User: The target is a DUF1838 domain-containing protein from Actinomycetes.

Target sequence: MARKPRSTVRAALAASVATLAVAATLSGSAQAHPAPAPTDPGSLFASLSDPNARLFLQTLGRPDGRDMVFRISGSVLDQVSGNAYGAALPHGAKLFGFEGYNIRRLYRQPGTDDVYQLSREIVFYTDPVTGKRLTEWTNPLDGRTRPLPPVNNEHVNGHYRIKGGKLYSVLGTAEVPLDTAVVPKTIHDQLVWTTDAAPLYDLRTRYRIPETFGLVDNTYASWELFDFYVDRDEARARDNARQVPKGAMEVTNSWTRNGPYIPAMCIAETGSPGNLVYHARSWSLDSFDALEPWLKDIVRAEYPLYRHAPDAVDPAPNDTTWTSFYRQELAPKNVTWKQWCDNGGR

Starting binder: MTDKEAKELMKEIYDIVINNDQNASLRKIKDLLKEKDLFFELIMQGPGIIIGLKTGDSVTVDLNPETEKVSYRSSEDLDKVITLTFDELDEM

A model of the two together, with the target as the first chain:
Amino acid sequence: MARKPRSTVRAALAASVATLAVAATLSGSAQAHPAPAPTDPGSLFASLSDPNARLFLQTLGRPDGRDMVFRISGSVLDQVSGNAYGAALPHGAKLFGFEGYNIRRLYRQPGTDDVYQLSREIVFYTDPVTGKRLTEWTNPLDGRTRPLPPVNNEHVNGHYRIKGGKLYSVLGTAEVPLDTAVVPKTIHDQLVWTTDAAPLYDLRTRYRIPETFGLVDNTYASWELFDFYVDRDEARARDNARQVPKGAMEVTNSWTRNGPYIPAMCIAETGSPGNLVYHARSWSLDSFDALEPWLKDIVRAEYPLYRHAPDAVDPAPNDTTWTSFYRQELAPKNVTWKQWCDNGGR
Amino acid sequence: MTDKEAKELMKEIYDIVINNDQNASLRKIKDLLKEKDLFFELIMQGPGIIIGLKTGDSVTVDLNPETEKVSYRSSEDLDKVITLTFDELDEM
Repeated sequence: MARKPRSTVRAALAASVATLAVAATLSGSAQAHPAPAPTDPGSLFASLSDPNARLFLQTLGRPDGRDMVFRISGSVLDQVSGNAYGAALPHGAKLFGFEGYNIRRLYRQPGTDDVYQLSREIVFYTDPVTGKRLTEWTNPLDGRTRPLPPVNNEHVNGHYRIKGGKLYSVLGTAEVPLDTAVVPKTIHDQLVWTTDAAPLYDLRTRYRIPETFGLVDNTYASWELFDFYVDRDEARARDNARQVPKGAMEVTNSWTRNGPYIPAMCIAETGSPGNLVYHARSWSLDSFDALEPWLKDIVRAEYPLYRHAPDAVDPAPNDTTWTSFYRQELAPKNVTWKQWCDNGGR
Repeated sequence: MTDKEAKELMKEIYDIVINNDQNASLRKIKDLLKEKDLFFELIMQGPGIIIGLKTGDSVTVDLNPETEKVSYRSSEDLDKVITLTFDELDEM
């Protein structure tokens, strides 16, 4: 009885079953290899009948499949929960600046209607007064200084599908139509719309890491809002072009997240004084080269992977702040989060 | 899981959704799935609730008034989808 193919790691549970490729005995065959199908989404972009779907797709990346950067600049604030009278973290305090970028590209799975956003995201925390990059942070609740690694999300993939002239988000087995989520209004000379998400995960199960970071019920929960702003005349011109649009569409985004304290702060959710509010703006740039020199210098020296978006779909779970912290600080030191916190990040 | 077990789970989730507000529904669904050792993820997006199970199976609750339904898909047979409308679930 033949087993159905699976898209999960379980179907490849014996990575050792990947046999070594036998040297091709057909080397030098007269039969030419067909050219690979294009991986840019240009023809799928052109097939979208809904101008709102075309608009949304251009926020995900460039229709020509080249790299697109979303520069991210904002703040992380403390939201003190309940009456935290006398808490060391004042309500509404800006704890960090938040400076970095997402680099992304659109990848069409050849021969299909599937389009992936392949991305990486790196964001540095900064001193809220000086704006200088932080590599450590002193928790005022316990007086301890610990390493503060960046958001270091080496792959973050989105899965989309284009069929019947419409754009869908693919979430597990579900196709979620995006035509009701992208309903732009014209305000002056801009198109403006909002999207939202409220994810809820068990981190250990979802990402297969042996750590819960003191989260209540082993569950990460957040709430996020995204506001998008695009010049109306630019959007119209890109829709009227006879060719697949080139270059990144100029997009400004406002982003808000409410969620738990990050692992490096060493504040367990049980009995915590509150949570975090992120507020940031992001804006599109054509490429890595368009970033400020200080960002390019750090990336070239310390994080060279972030010079480019990923070039292939990675079936592993997406990175998050929690998985990248585990990979950077816990796994190499063979410690739990509690031990890391108790030992000053050692 | 068997088709019968899947339909029973779909009914339990449905009964939570129709009898509670959104926050209580999410909490009760999470608790139900953790009690069964099935919880993996739960995402609200648009008029939908998407539930990934620890087994790799999934349940989707479509709250769109025109297409209200619950769907179950097994990770072992991706072509096998069990769909029950809200009317069908009410009659269970």

Reply: All structures and outcomes here are computed predictions, not laboratory measurements.

User: What does changing the binder's F to L at position 39 do?

Reply: This loop residue rests against target L200, Y201 and D202. The change is predicted to be tolerated, but is not kept. Leucine only grazes target T205; the binder shifts, and new contacts elsewhere may compensate.

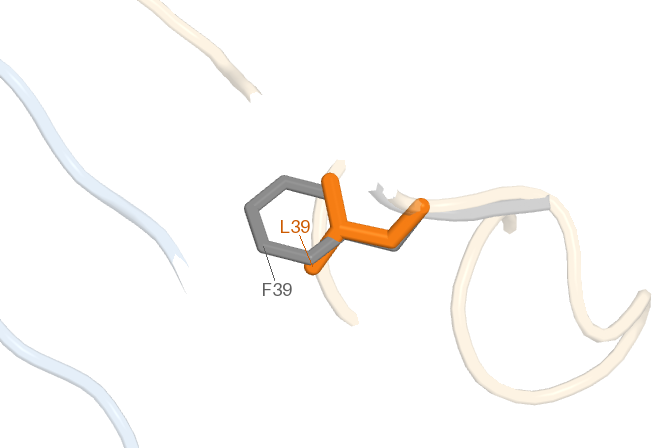
F to L at position 39, with the old side chain gray, the new orange, and target residues, wherever drawn, blue. Each close-up shows one of several predicted models, with close polar atoms joined by dashes; the text follows the consensus of the predictions, so the two can differ.

User: And M to K at position 44?

Reply: M44, in strand 1, makes a backbone hydrogen bond with target A198. Lysine is expected to make little difference, so the start remains the current lead. The bond survives, joined by a salt bridge to target D196.

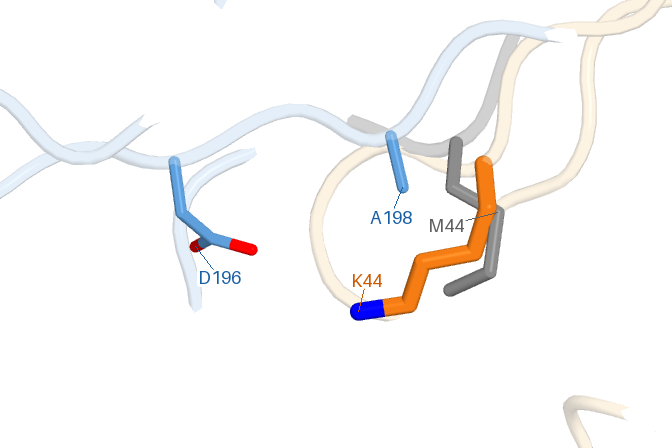
M to K at position 44, with target D196 and A198.

User: What about R to Y at position 27?

Reply: R27, in helix 2, has no lasting target contact. This change is expected to help and is carried forward. Tyrosine lies against target L200, probably covering that hydrophobic side chain better than charged arginine does.

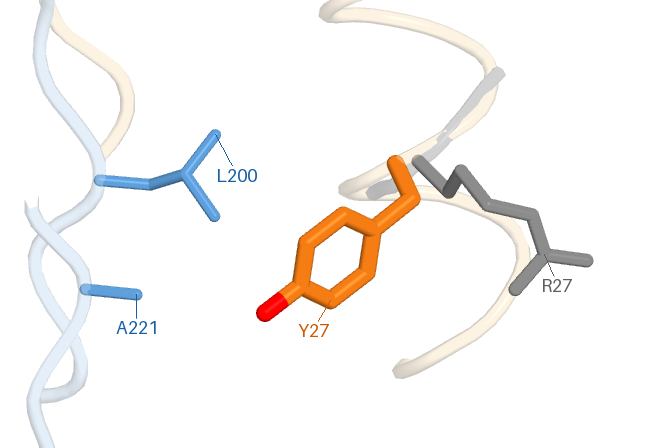
R to Y at position 27, with target L200 and A221.

User: Suppose we combine F to W at position 39, L to P at position 42 and L to A at position 63?

Reply: F39 contacts target Y201 and D202, L42 pairs backbones with target L200, and loop residue L63 brushes target R6. The combination is predicted to be severely damaging, leaving no reliable pose. Proline lacks the amide hydrogen used in strand pairing, making it a plausible but unisolated cause.

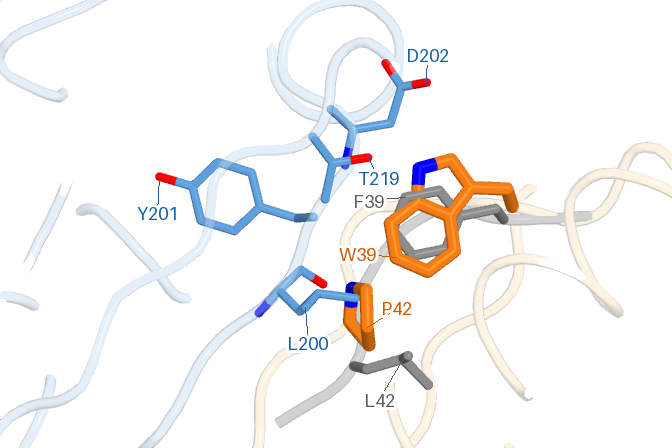
F to W at position 39 and L to P at position 42, with target L200, Y201 and D202.

User: And E to P at position 41?

Reply: E41, in strand 1, touches target Y201 and forms a salt bridge with target R206. Proline is expected to hurt greatly. No dependable pose emerges, perhaps because it both removes the charge and distorts the strand.

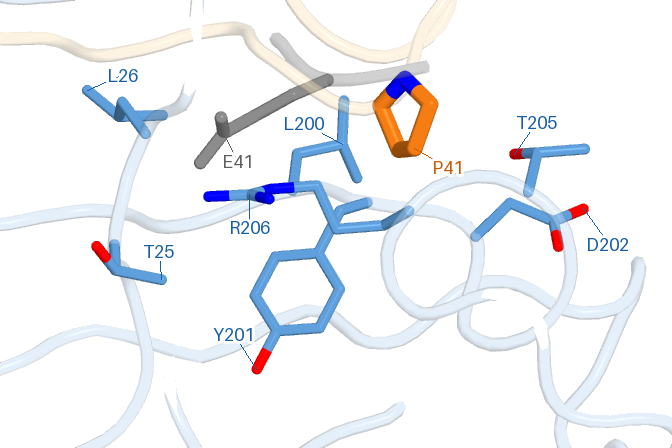
E to P at position 41, with target Y201 and R206.

User: How does L to I at position 42 fare?

Reply: L42 meets target L200 through backbone bonding and packing. Isoleucine is predicted to be tolerated, without displacing the current lead. Both interactions persist, as seems reasonable for a similar hydrophobic residue.

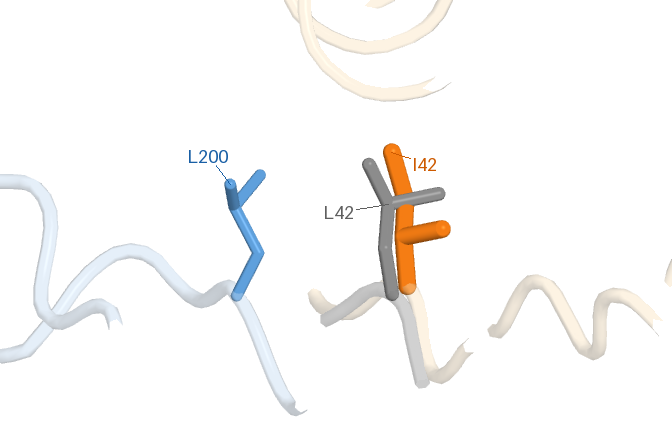
L to I at position 42, with target L200.

User: What about M to K at position 44 with Q to E at position 45?

Reply: M44 bonds to target A198, while neighboring Q45 skims several target residues, including L171 and D196. The pair is predicted to be neutral and is not kept. Lysine again bridges to target D196 without evident benefit, and glutamate hardly reaches it.

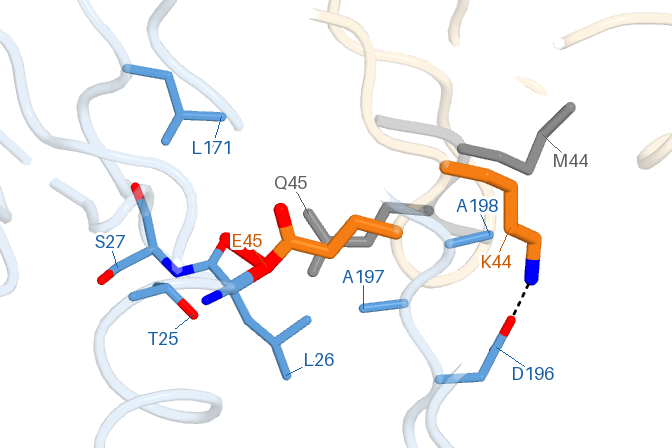
M to K at position 44 and Q to E at position 45, with target D196 and A198.

User: And K to M at position 34 with T to N at position 60?

Reply: K34, in helix 2, hydrogen-bonds to the backbone of target D217; T60, in strand 3, grazes target A174. Together the changes are expected to hurt. Neither replacement holds a contact. Losing lysine's bond may matter, though this trial cannot separate the two.

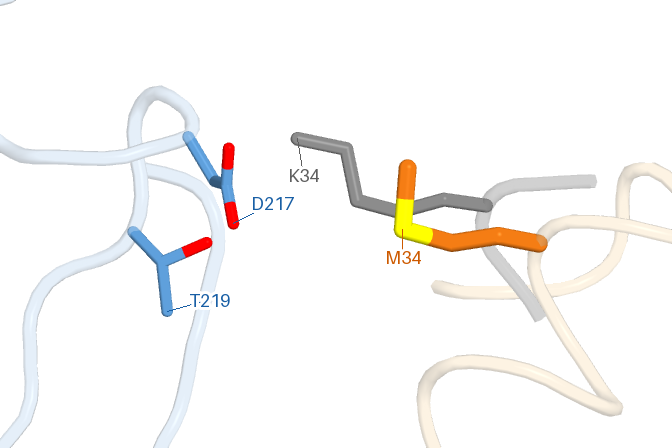
K to M at position 34, with target D217 and T219.

User: What happens with E to D at position 41 and I to L at position 50?

Reply: E41 engages target Y201 and R206, and I50, in strand 2, sits against target L171 and V176. This pair is predicted to be damaging. The binder shifts, but both replacements keep those partners, so the contacts leave the decline unexplained.

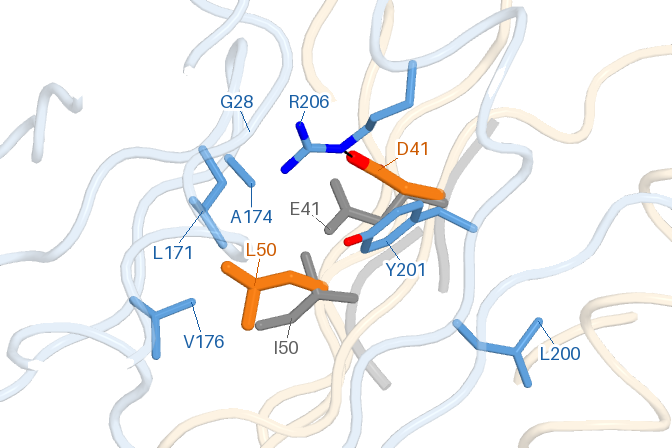
E to D at position 41 and I to L at position 50, with target L171, V176, Y201 and R206.

User: And I to F at position 43 with Q to N at position 45?

Reply: In strand 1, I43 leans on target L26 and P199, while Q45 makes only glancing contacts. The changes are expected to hurt badly, and the binder cannot be placed reliably. The larger ring may crowd the paired strands, but asparagine could contribute.

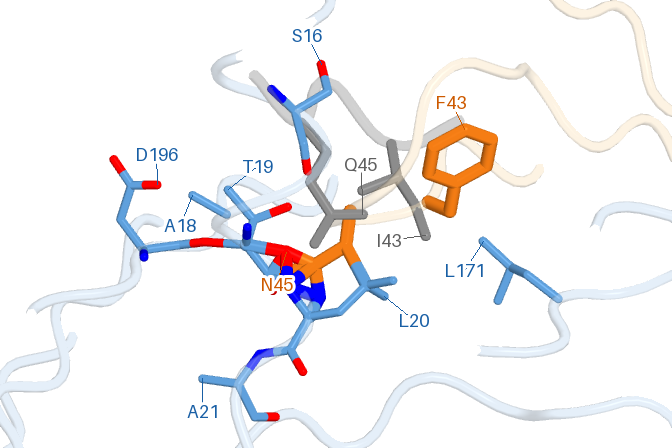
I to F at position 43 and Q to N at position 45, with target T19, L171 and D196.

User: What does L to R at position 26 do?

Reply: The binder's L26, in helix 2, scarcely reaches target L200. Arginine is predicted to be advantageous and joins the current lead. It packs against target L200 and hydrogen-bonds to the backbone of target A198, suggesting that both its length and its polar tip are useful.

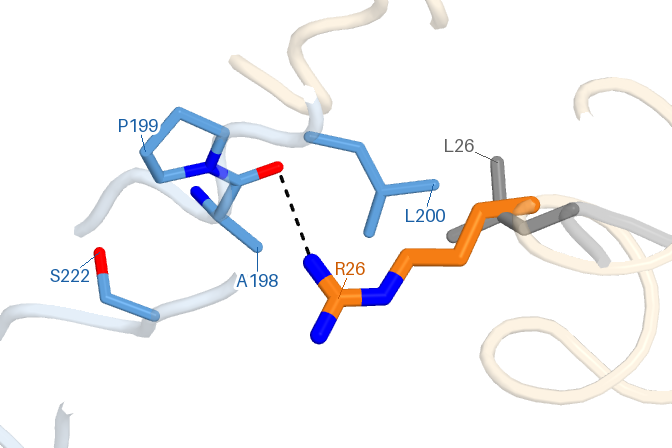
L to R at position 26, with target A198, P199 and L200.

User: How about R to I at position 73 with D to Q at position 90?

Reply: R73, in strand 4, contacts target T173 and pairs with the charge of target E175; D90, in helix 3, bridges to target R3. The changes are predicted to be tolerated but are not retained. Isoleucine still meets target T173, while both salt bridges vanish, so they appear dispensable.

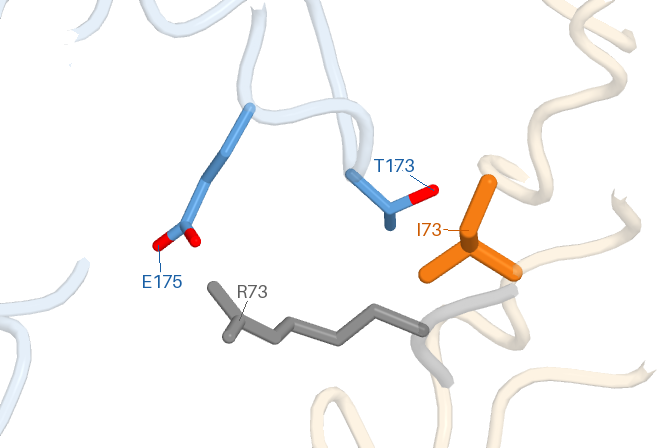
R to I at position 73, with target T173 and E175.

User: And F to R at position 40 with G to F at position 48?

Reply: F40, in strand 1, lies against target T205 and R206; G48, in strand 2, brushes target L13. This pair is expected to help, and both carry forward. F48 covers target V176 and P177, while R40 pairs backbones with target D202. These gains may outweigh repulsion between R40 and target R206.

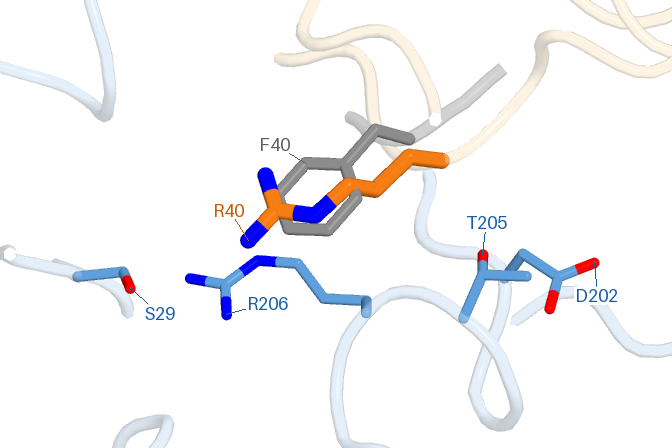
F to R at position 40, with target D202, T205 and R206.

User: What about R to L at position 26, Q to K at position 45 and F to V at position 48?

Reply: R26 touches target A198 and L200, Q45 target T19, and F48 target V176 and P177. The set is predicted to be very damaging. Leucine retains only target L200, lysine grazes target D196, and valine loses contact. Shorter reach at 26 and 48 is a likely explanation.

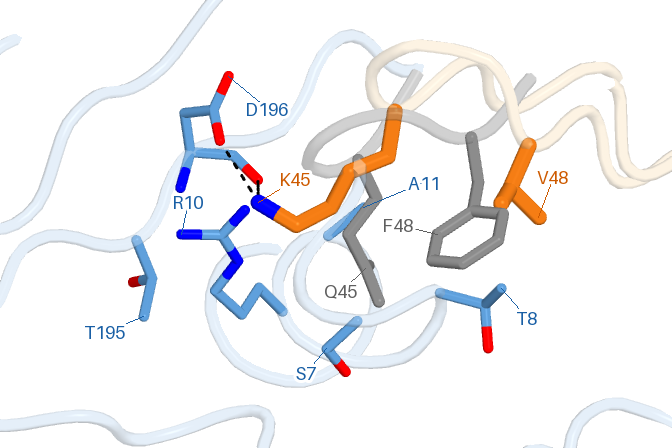
Q to K at position 45 and F to V at position 48, with target T195 and D196.

User: And D to A at position 31?

Reply: D31, in helix 2, sits near target D217, another negative charge. Alanine is expected to hurt substantially. It makes no stable contact, the pose moves, and binder K34 loses its bonds to target D202 and D217. The contacts do not explain why removing an apparent repulsion does this.

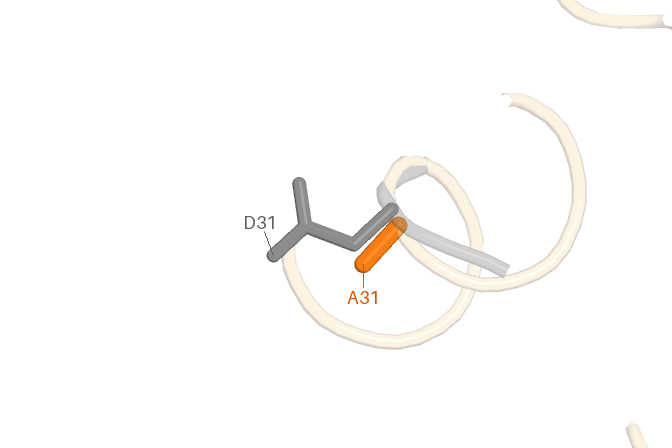
D to A at position 31.

User: Suppose we combine Y to T at position 27, E to R at position 41 and I to V at position 43?

Reply: Y27 contacts target L200, E41 target Y201 and R206, and I43 target A197 and P199. This trial is predicted to be highly damaging, with no trustworthy pose. Arginine may repel target R206, and the two smaller side chains may sacrifice packing.

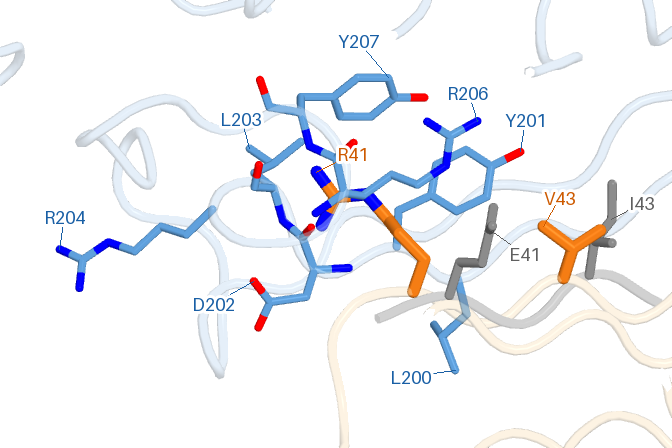
E to R at position 41 and I to V at position 43, with target Y201 and R206.

User: And R to L at position 40, L to I at position 42 and M to L at position 44?

Reply: These residues pair backbones with target D202, L200 and A198, respectively. The combination is predicted to be advantageous and becomes the current lead. Those bonds remain, with added packing on target T205, L200 and A198. Removing a positive charge beside target R206 plausibly contributes, though no single change can take the credit.

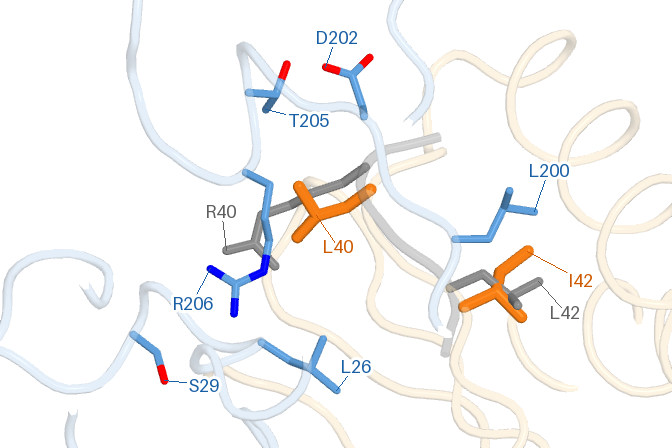
R to L at position 40 and L to I at position 42, with target L200, D202, T205 and R206.

User: Which design is best overall?

Reply: The current lead, predicted to be far better than the start, carries R26, Y27, L40, I42, L44 and F48.

Its sequence: MTDKEAKELMKEIYDIVINNDQNASRYKIKDLLKEKDLFLEIILQGPFIIIGLKTGDSVTVDLNPETEKVSYRSSEDLDKVITLTFDELDEM

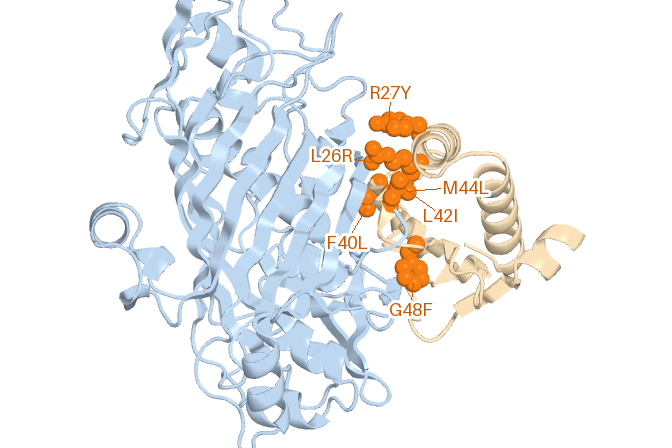
The final complex, with the target pale blue, the binder pale orange and side chains differing from the start as orange spheres.

User: What does this target want from a binder?

Reply: The predictions favor a strand whose positions 40, 42 and 44 pair with target D202, L200 and A198, with aliphatic side chains there and glutamate at 41 facing target R206. Around target L200, they favor a long hydrogen-bond donor at 26 and an aromatic ring at 27, supported by binder K30 and F39. Hydrophobic F48 and I50 cover target L171, V176 and P177, while binder G56, S58 and R73 hydrogen-bond to target T173.

They argue against proline in the pairing strand and alanine in place of binder D31. Less certainly, because the changes come in groups, they disfavor positive charge at 41, extra bulk at 43 and a small side chain at 48.